A helix-borne methionine, its flexible, nonpolar side chain lying close to a tyrosine and two phenylalanines, is the most distinctive residue of the site examined here on a bacterial ABM domain-containing protein. Variants of an antibody Fv are ranked against this target. All effects on binding are predictions from evaluating computed interface structures, and nothing is measured.

Target sequence: MLVVVAVMKAKAGMEQELEKALKEMVPKVEAEKDTFVYTLHRAKKEPGKFLMYEKYTNKEALTQHSSTPYFMELFGKIGSMLDGAPVIDIYEDLVGIREKK

Starting Fv: VH: QVQLQQSGPRLVRPSQTLSLTCAISGDSISTEFVHWSWIRQSPSRGLEWLGRTAYYGKFHNDYAVSVKSRITVNPDTSRNQFTLQLNSVTPEDTALYYCARRNIGSDSDDFSALDYWGQGTLVTVSS VL: QSALTQPASVSGSPGQSITISCTGTSSNVGVYGDVNWYQQHPDKAPKVLLYEDSKRPSGVSSRFSGSKSGNTASLTISGLQAEDQADYHCSSLDIAQRPVFGGGTKLTVL

The two are predicted to dock like this:
């Protein structure tokens, strides 16, 4: 699987607005059959810093996710809230434990 | 085989609306995960993406900031085509205009590239 | 001003190798890591030469190769031929999946 780590920082004073917009994105992703994980995280020691942890079947699934209308709407909304560009890193799965329930 | 055939006037007067059409054969404008774009080329600016229409449940449009106030891209499913409308043109809008396809679907090997281009239409904005 | 920076021109002799650079930022070359190259002959539409930084479509010669380091992508043409004389454009996608282009490089084969 393909793993994406996207880190986003809010401009000063935009922390709550960015968090709200990113939270609203998450349920829209639920219907994507080839998106297995899409989890928003907040940095514990840096207000307004967020991490999206994402897992996709492959590059095709990632490209389709980023080409959806709600993806385009999100970036249209948050572009003015961001302190710099998102930092995006891509990984390939190697090994892990089974997901616990 | 996908082909994009452009049509429209080659001379437009300042302050008027530039209007071009791109007719699609070998594909459908309503195929999901396909982006249908307009791009222009000039000696001073090179290639410049202007906007797109894309179908996902319904048509969604996106435009370059530089032209967002003046541009409309209109899909037409009955004719399998899409149009560029650029309002209030100036001589700086003189360029070679292209339509192009980006296929993001599961049958594509080059998800980021514009794989099919129209033949180009040189539009001159002049009195 | 182009979103990506290319040299305006490059020249070489038949049989030589040349390299064309394409420099952007972390927001347009570093996003998803995909740079495309287009070849454009006079009076023709651009044609995909390379995609995903280095992959060749069917029918493109192995003389064309690509690489990327940081925010700079490179197109290398080995064994230059007269028909390689053309304009070369780099392109990527921004974070909103909008195409961005370099200013183009005119290759002259002498």
């Amino acid at each position: 699987m393909l793993v994406v780590v996207a880190v986003m920082k809010a401009k000063a004073g935009m922390e709550q607005e960015l968090e709200k917009a990113l939270k609203e994105m998450v349920p829209k992703v639920e219907a994507e059959k080839d998106t297995f994980v899409y989890t928003l995280h907040r940095a514990k020691k840096e207000p307004g810093k967020f991490l999206m942890y994402e897992k996709y079947t492959n590059k095709e699934a990632l490209t389709q996710h980023s080409s959806t209308p709600y993806f385009m709407e999100l970036f249209g909304k948050i572009g003015s809230m961001l302190d710099g560009a998102p930092v995006i890193d891509i990984y390939e799965d190697l090994v892990g434990i089974r997901e616990k329930k | 085989q996908v082909q994009l055939q452009q049509s429209g006037p080659r001379l437009v007067r300042p302050s008027q609306t530039l209007s071009l059409t791109c007719a699609i054969s070998g594909d459908s404008i309503s195929t999901e995960f396909v982006h249908w774009s307009w791009i222009r080329q000039s000696p001073s600016r090179g290639l410049e993406w202007l906007g797109r229409t894309a179908y996902y449940g319904k048509f969604h449009n996106d435009y370059a900031v530089s032209v967002k106030s003046r541009i409309t891209v209109n899909p037409d499913t009955s004719r399998n085509q899409f149009t560029l409308q650029l309002n209030s043109v100036t001589p700086e809008d003189t360029a070679l205009y292209y339509c192009a396809r980006r296929n993001i679907g599961s049958d594509s090997d080059d998800f980021s590239a514009l794989d099919y281009w129209g033949q180009g239409t040189l539009v001159t904005v002049s009195s | 001003q182009s979103a990506l920076t290319q040299p305006a021109s490059v020249s070489g002799s038949p049989g030589q190798s040349i390299t064309i650079s394409c420099t952007g930022t972390s927001s347009n070359v570093g996003v998803y890591g995909d740079v495309n190259w287009y070849q454009q002959h006079p009076d023709k539409a651009p044609k995909v030469l390379l995609y995903e930084d280095s992959k060749r479509p069917s029918g493109v010669s192995s003389r064309f190769s690509g690489s990327k380091s940081g925010n700079t992508a490179s197109l290398t043409i080995s064994g230059l031929q007269a028909e390689d004389q053309a304009d070369y454009h780099c392109s990527s996608l921004d974070i909103a999946q909008r195409p961005v282009f370099g200013g183009g490089t005119k290759l002259t084969v002498l």

Numbering runs sequentially along each chain and follows no antibody scheme. Each step is compared with the reference, the best design up to that point. The first reference is the starting Fv, which cannot be placed reliably on the target.

Step 1, VL p.Glu52Asp + VL p.Ile95Met, is predicted to be deleterious. It shortens an acidic side chain in CDR-L2 and exchanges a branched hydrophobic residue in CDR-L3 for a more flexible one. The binding mode is uncertain both before and after, so contacts cannot explain the result, and neither substitution can be singled out.

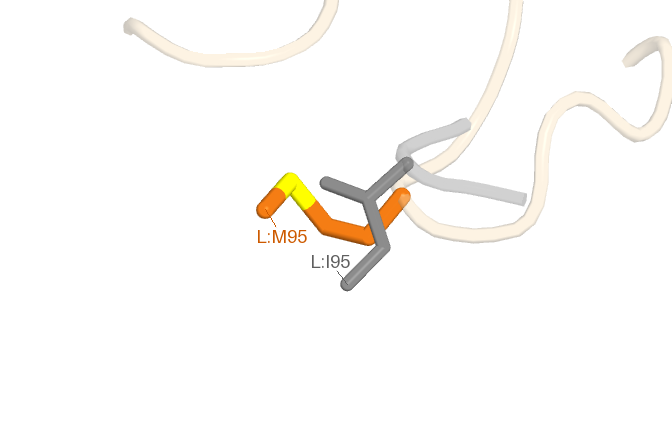
VL p.Ile95Met is shown with the old binder laid onto the new pose, the old side chain gray and the new one orange; target residues, blue in other close-ups, are too distant to be drawn. Each close-up shows one of several predicted models, with close polar atoms joined by dashes; the text goes by what most predictions agree on, which may be fewer bonds.

In step 2, VH p.Arg102Thr is predicted to be probably deleterious. A long, positively charged side chain in CDR-H3 gives way to a short, uncharged one. The Fv still lacks a dependable placement, which leaves the result without a structural explanation.

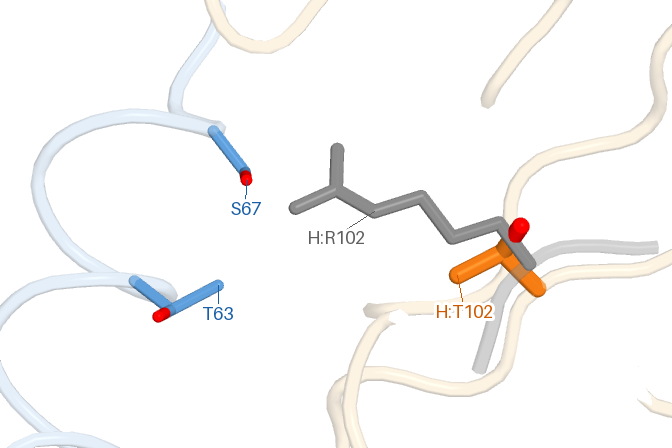
VH p.Arg102Thr is shown with target Thr63 and Ser67.

Step 3 introduces VL p.Ala96Val, which is predicted to be strongly beneficial. The Fv now adopts a well-defined pose, with this CDR-L3 valine resting against target Phe71 and Phe75. These rings lie a helical turn apart, and the branched side chain plausibly covers a nonpolar surface that alanine is too small to fill. The variant becomes the reference.

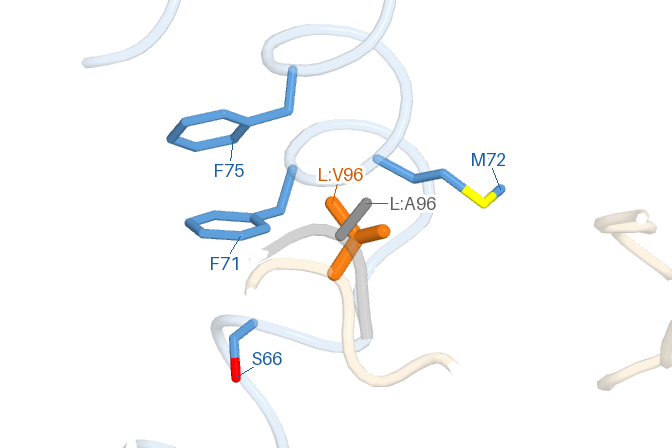
VL p.Ala96Val is shown with target Ser66, Phe71, Met72 and Phe75.

VH p.Tyr56Asp, in step 4, is predicted to be deleterious. The CDR-H2 tyrosine lies against target Pro69 and Tyr70, whereas aspartate makes no lasting contact. Proline and aromatic rings are good partners for a flat aromatic face, which a short carboxylate is unlikely to replace.

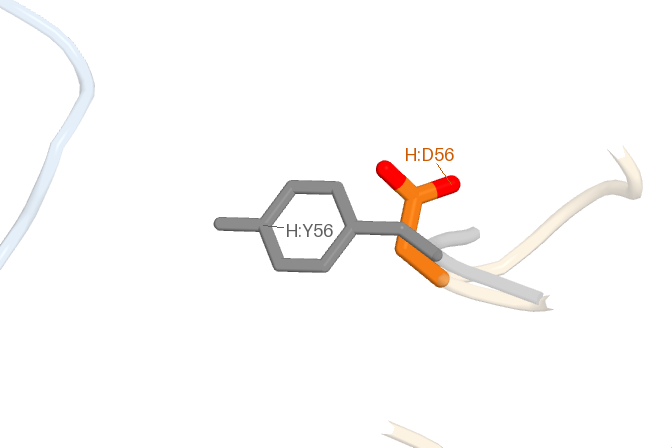
VH p.Tyr56Asp is shown with the old binder laid onto the new pose and no target residue near enough to draw.

A strongly deleterious effect is predicted for VH p.Arg52Met in step 5. The CDR-H2 arginine only grazes target Met72, and methionine sits against it more fully, so the contacts do not account for the loss. Arginine may instead support the surrounding loops through its charge or hydrogen bonds.

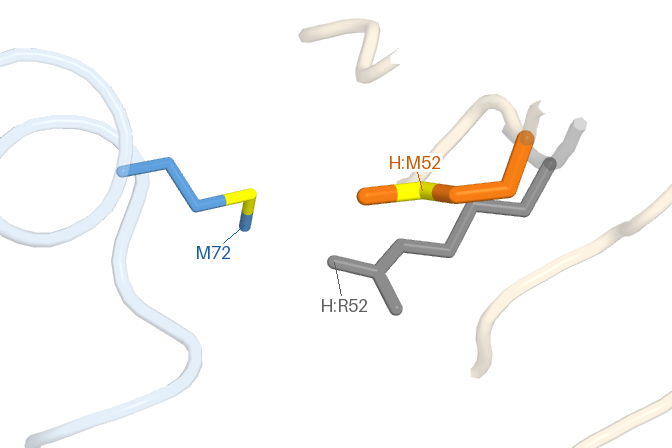
VH p.Arg52Met is shown beside target Met72.

Step 6, VL p.Gln97Asn, is predicted to be strongly deleterious. The CDR-L3 glutamine contacts target Ser66 and Ser67 and hydrogen-bonds to Ser66. Asparagine keeps these interactions and adds a hydrogen bond to Ser67, so no missing contact explains the penalty. One possibility is that the shorter amide reaches the serines only at a cost to loop geometry.

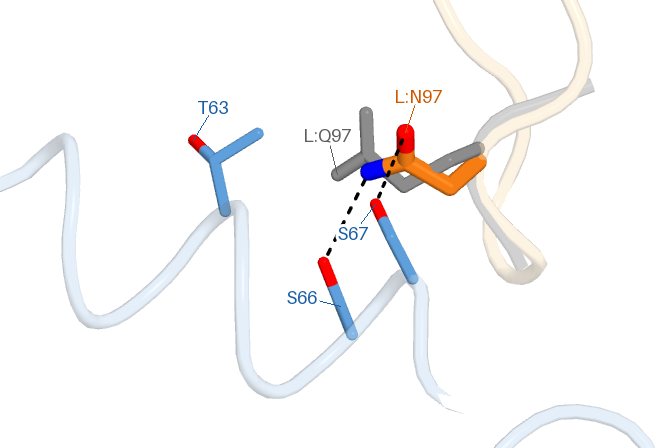
VL p.Gln97Asn is shown with target Thr63, Ser66 and Ser67.

In step 7, VH p.Arg102Gln is predicted to be strongly deleterious. Arginine merely brushes target Thr63, and glutamine has no persistent target contact, a small difference for so large an effect. Together with the less certain threonine result, this suggests that arginine's charge or reach matters, perhaps in organizing CDR-H3.

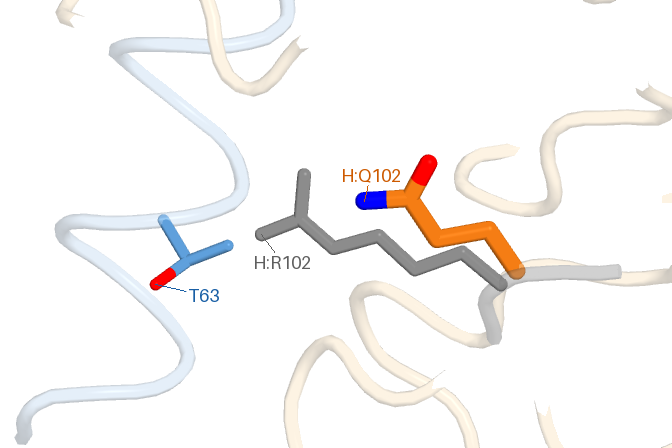
VH p.Arg102Gln is shown beside target Thr63.

Step 8 makes VH p.Ile104Thr, predicted to be strongly deleterious. The CDR-H3 isoleucine lies against target Thr63 and Gln64. Threonine retains the Thr63 contact and the backbone hydrogen bond to Gln64, but loses the packing against Gln64. Elsewhere, VH Tyr56 trades target Pro69 for Ser67, and VL Gln97 reaches target Thr63. Nonpolar bulk appears useful here even though the partners are polar.

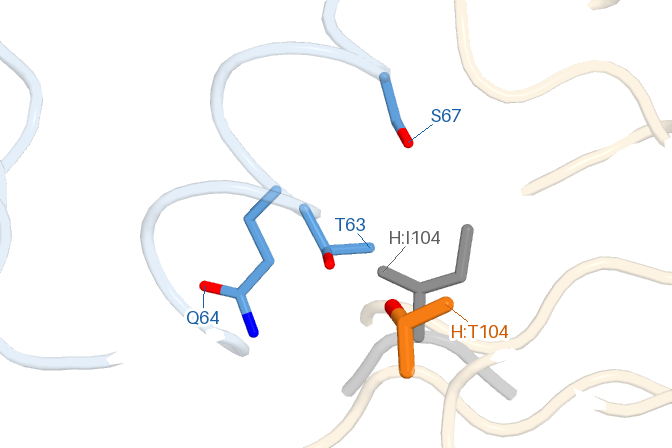
VH p.Ile104Thr is shown with target Thr63, Gln64 and Ser67.

VL p.Asp34Trp is predicted to be neutral in step 9. The CDR-L1 aspartate forms a salt bridge with target Lys59, and tryptophan leans against that lysine instead. VL Glu52 takes over the salt bridge and VL Tyr32 gains a hydrogen bond to target Ser66, while VL Lys55 brings a like charge near the target lysine. Gains and losses seem to cancel, and the reference is unchanged.

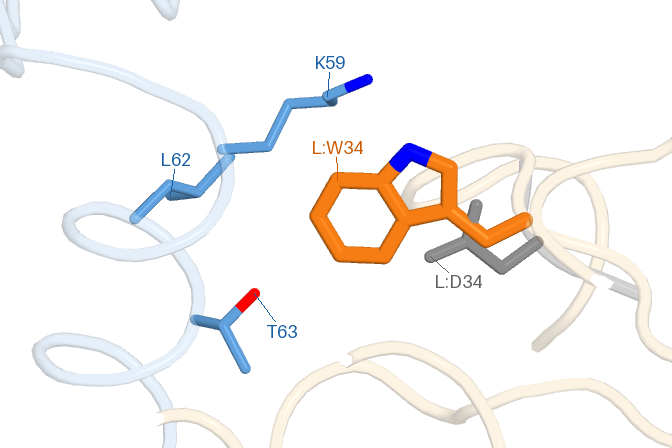
VL p.Asp34Trp is shown with target Lys59, Leu62 and Thr63.

Step 10, VH p.Phe33Pro + VL p.Ile95Thr, is predicted to be strongly deleterious. In the reference, the CDR-H1 phenylalanine meets target Gln64, and the CDR-L3 isoleucine nestles among target Phe71, Phe75, Pro86 and Ile88. The variant can no longer be placed reliably. Proline may distort its loop, or threonine may be too polar for the hydrophobic patch, but the effects are not separated.

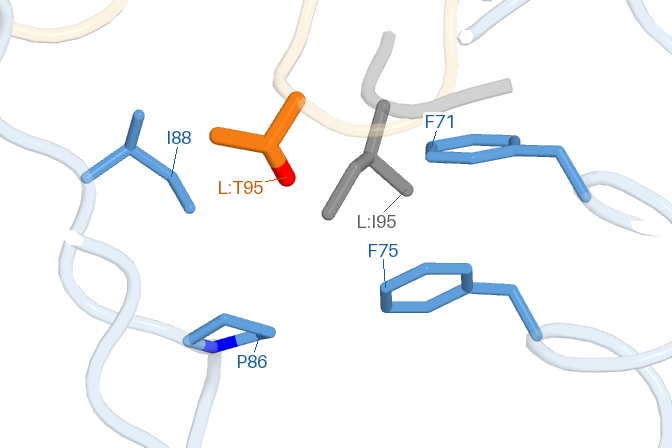
VL p.Ile95Thr is shown with target Phe71, Phe75, Pro86 and Ile88.

For step 11, VH p.Gly105Gln + VL p.Tyr32Phe, the predicted effect is deleterious. The CDR-H3 glycine skims target Gln64, and glutamine adds only a faint contact with Glu60. In CDR-L1, phenylalanine keeps tyrosine's contact with target Leu62 and gains a backbone hydrogen bond to Lys59. These contacts reveal no obvious cost, although glycine's flexibility or tyrosine's hydroxyl could matter.

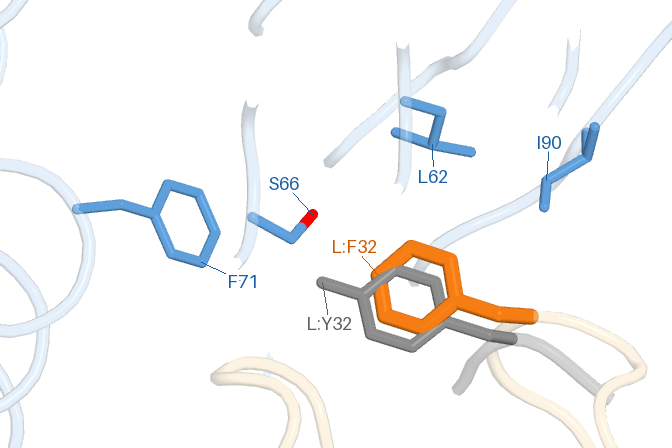
VL p.Tyr32Phe is shown with target Leu62, Ser66, Phe71 and Ile90.

In step 12, VL p.Gln97Gly is predicted to be strongly deleterious. Glycine removes the side chain that lies along target Ser66 and Ser67, and the pose becomes uncertain. As with asparagine, the loss of glutamine's reach may be responsible, here perhaps compounded by a looser backbone.

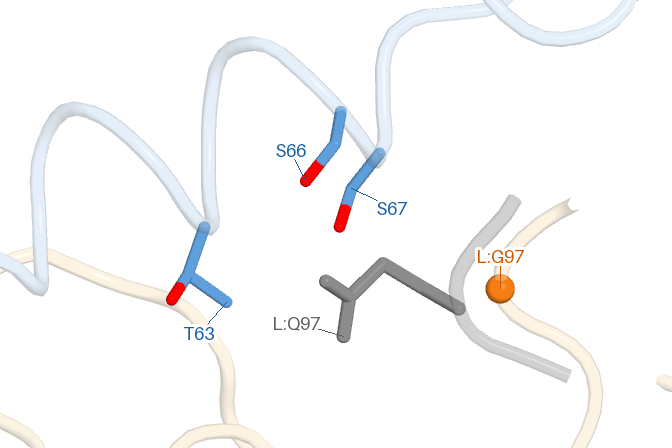
VL p.Gln97Gly is shown laid onto the earlier design's pose, with target Thr63, Ser66 and Ser67.

Step 13, VH p.Ala54Phe + VL p.Gln97Pro, is predicted to be deleterious. The CDR-H2 phenylalanine reaches target Pro69 and Met72, where alanine has no stable contact. Proline meets target Ser66, Phe71 and Met72 but gives up the Ser66 hydrogen bond and the Ser67 contact. VH Arg52, Tyr56 and Ile104 gain packing against target Met72, Thr68 and Ser67, respectively, while VH Asp62, VH Phe111 and VL Tyr32 lose it against target Met72, Lys59 and Leu62. This step alone cannot assign the cost to either substitution.

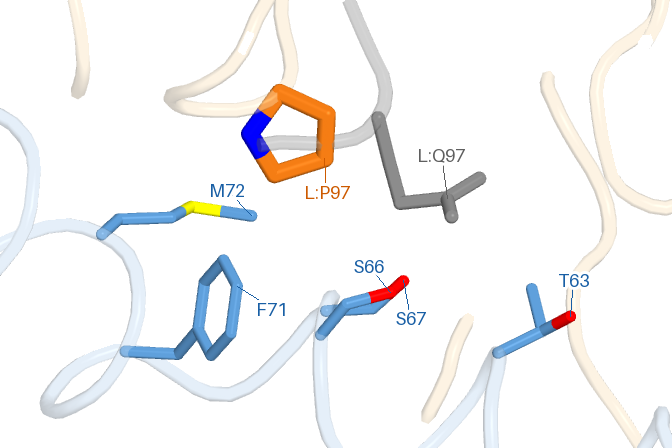
VL p.Gln97Pro is shown with target Thr63, Ser66, Ser67, Phe71 and Met72.

VH p.Ala54Phe on its own, in step 14, is predicted to be beneficial. Unlike alanine, the ring reaches target Met72, and VH Tyr56 gains a contact with target Thr68. The favorable pairing of an aromatic face with methionine's sulfur-containing chain is a likely reason. The comparison also points to proline as the liability in step 13. VH Phe54 joins VL Val96 in the reference.

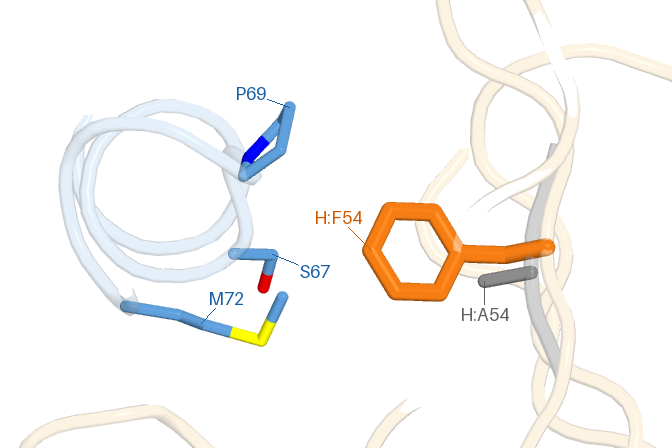
VH p.Ala54Phe is shown with target Ser67, Pro69 and Met72.

Step 15, VH p.Asp110Glu + VL p.Leu93Val, is predicted to be beneficial. Neither position, in CDR-H3 and CDR-L3 respectively, consistently touches the target before or after, and VH Phe111 loses its contact with target Lys59. The contacts therefore leave the gain unexplained, though an effect on loop shape is possible. Both substitutions are carried forward, their separate contributions unknown.

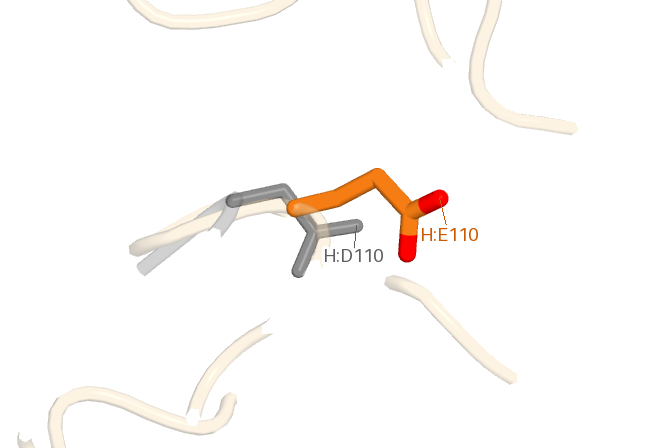
VH p.Asp110Glu is shown with no target residue close enough to draw.

In step 16, VH p.Phe54Ile + VH p.His60Ser is predicted to be deleterious. Isoleucine still meets target Met72, but serine only brushes target Pro69 and Met72, whereas histidine rests against the proline. VH His35 gains a hydrogen bond to target Ser67, and VL Tyr32 replaces VL Val31 against target Ile88. Losing either ring, or both, may leave CDR-H2 covering the helix less well.

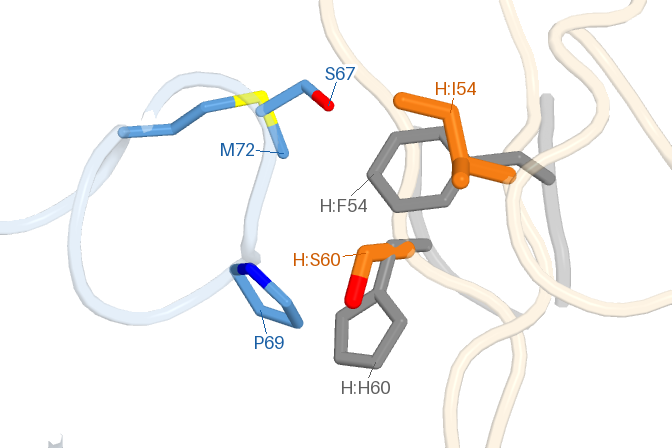
VH p.Phe54Ile + VH p.His60Ser is shown with target Ser67, Pro69 and Met72.

Step 17 brings VH p.Ser106Val, with a neutral predicted effect. The CDR-H3 serine lightly touches target Glu60 and Gln64, and valine grazes only the latter. VH Phe54 gains contact with target Pro69, while VL Glu52 approaches the like charge of target Glu60. The position appears peripheral, and serine stays in the reference.

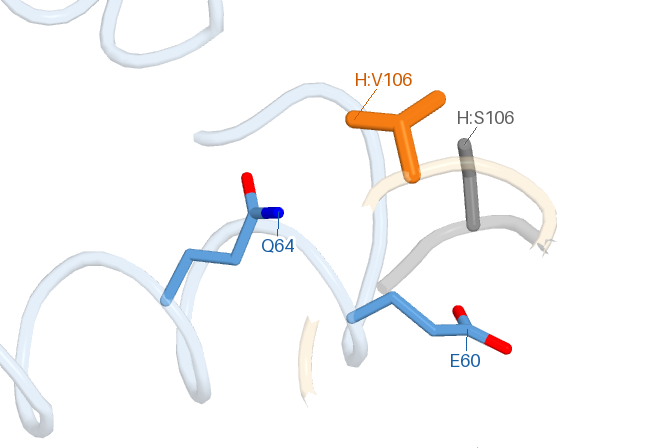
VH p.Ser106Val is shown with target Glu60 and Gln64.

VH p.Phe33Leu, in step 18, is predicted to be neutral. Leucine lies against target Gln64 just as phenylalanine does, suggesting that this CDR-H1 contact does not require an aromatic ring. The substitution is not carried forward.

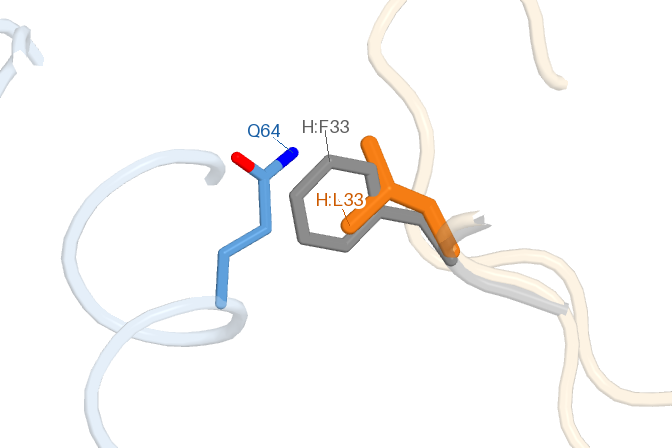
VH p.Phe33Leu is shown beside target Gln64.

The best design is the reference from step 15, VH p.Ala54Phe + VH p.Asp110Glu + VL p.Leu93Val + VL p.Ala96Val. It is predicted to bind far better than the starting Fv, and its interface is modelled with confidence.

Final Fv: VH: QVQLQQSGPRLVRPSQTLSLTCAISGDSISTEFVHWSWIRQSPSRGLEWLGRTFYYGKFHNDYAVSVKSRITVNPDTSRNQFTLQLNSVTPEDTALYYCARRNIGSDSDEFSALDYWGQGTLVTVSS VL: QSALTQPASVSGSPGQSITISCTGTSSNVGVYGDVNWYQQHPDKAPKVLLYEDSKRPSGVSSRFSGSKSGNTASLTISGLQAEDQADYHCSSVDIVQRPVFGGGTKLTVL

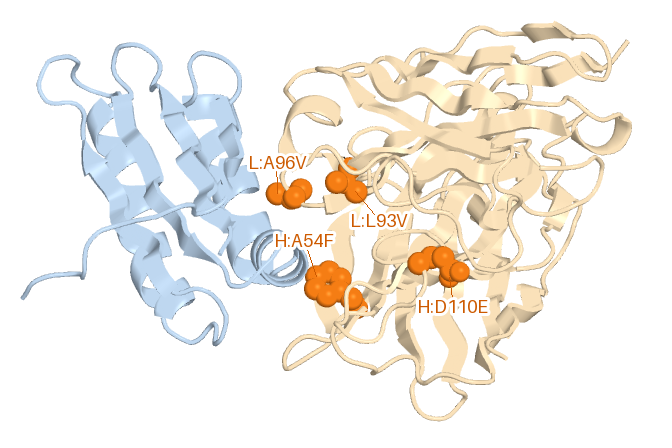
The whole final complex is shown with the target pale blue, the binder pale orange and the side chains that differ from the start as orange spheres.

The predictions favor a binder that covers the target's nonpolar helical surface. Branched hydrophobic side chains, VL Ile95 and Val96, suit target Phe71 and Phe75, while the rings of VH Phe54, Tyr56 and possibly His60 suit the stretch from target Thr68 to Met72. Along the more polar part of the site, they favor the full-length amide of VL Gln97 at target Ser66 and Ser67, and the nonpolar bulk of VH Ile104 at target Thr63 and Gln64. Target Lys59 accepts either aspartate or tryptophan at VL position 34, and leucine at VH position 33 or valine at VH position 106 is tolerated.

The predictions also favor keeping VH Arg52 and Arg102, and the pair VH Glu110 and VL Val93, despite little or no direct contact. They disfavor shortening VL Gln97 or replacing it with proline, shrinking VL Val96 to alanine, and putting small polar or acidic side chains in place of VH Ile104 or Tyr56.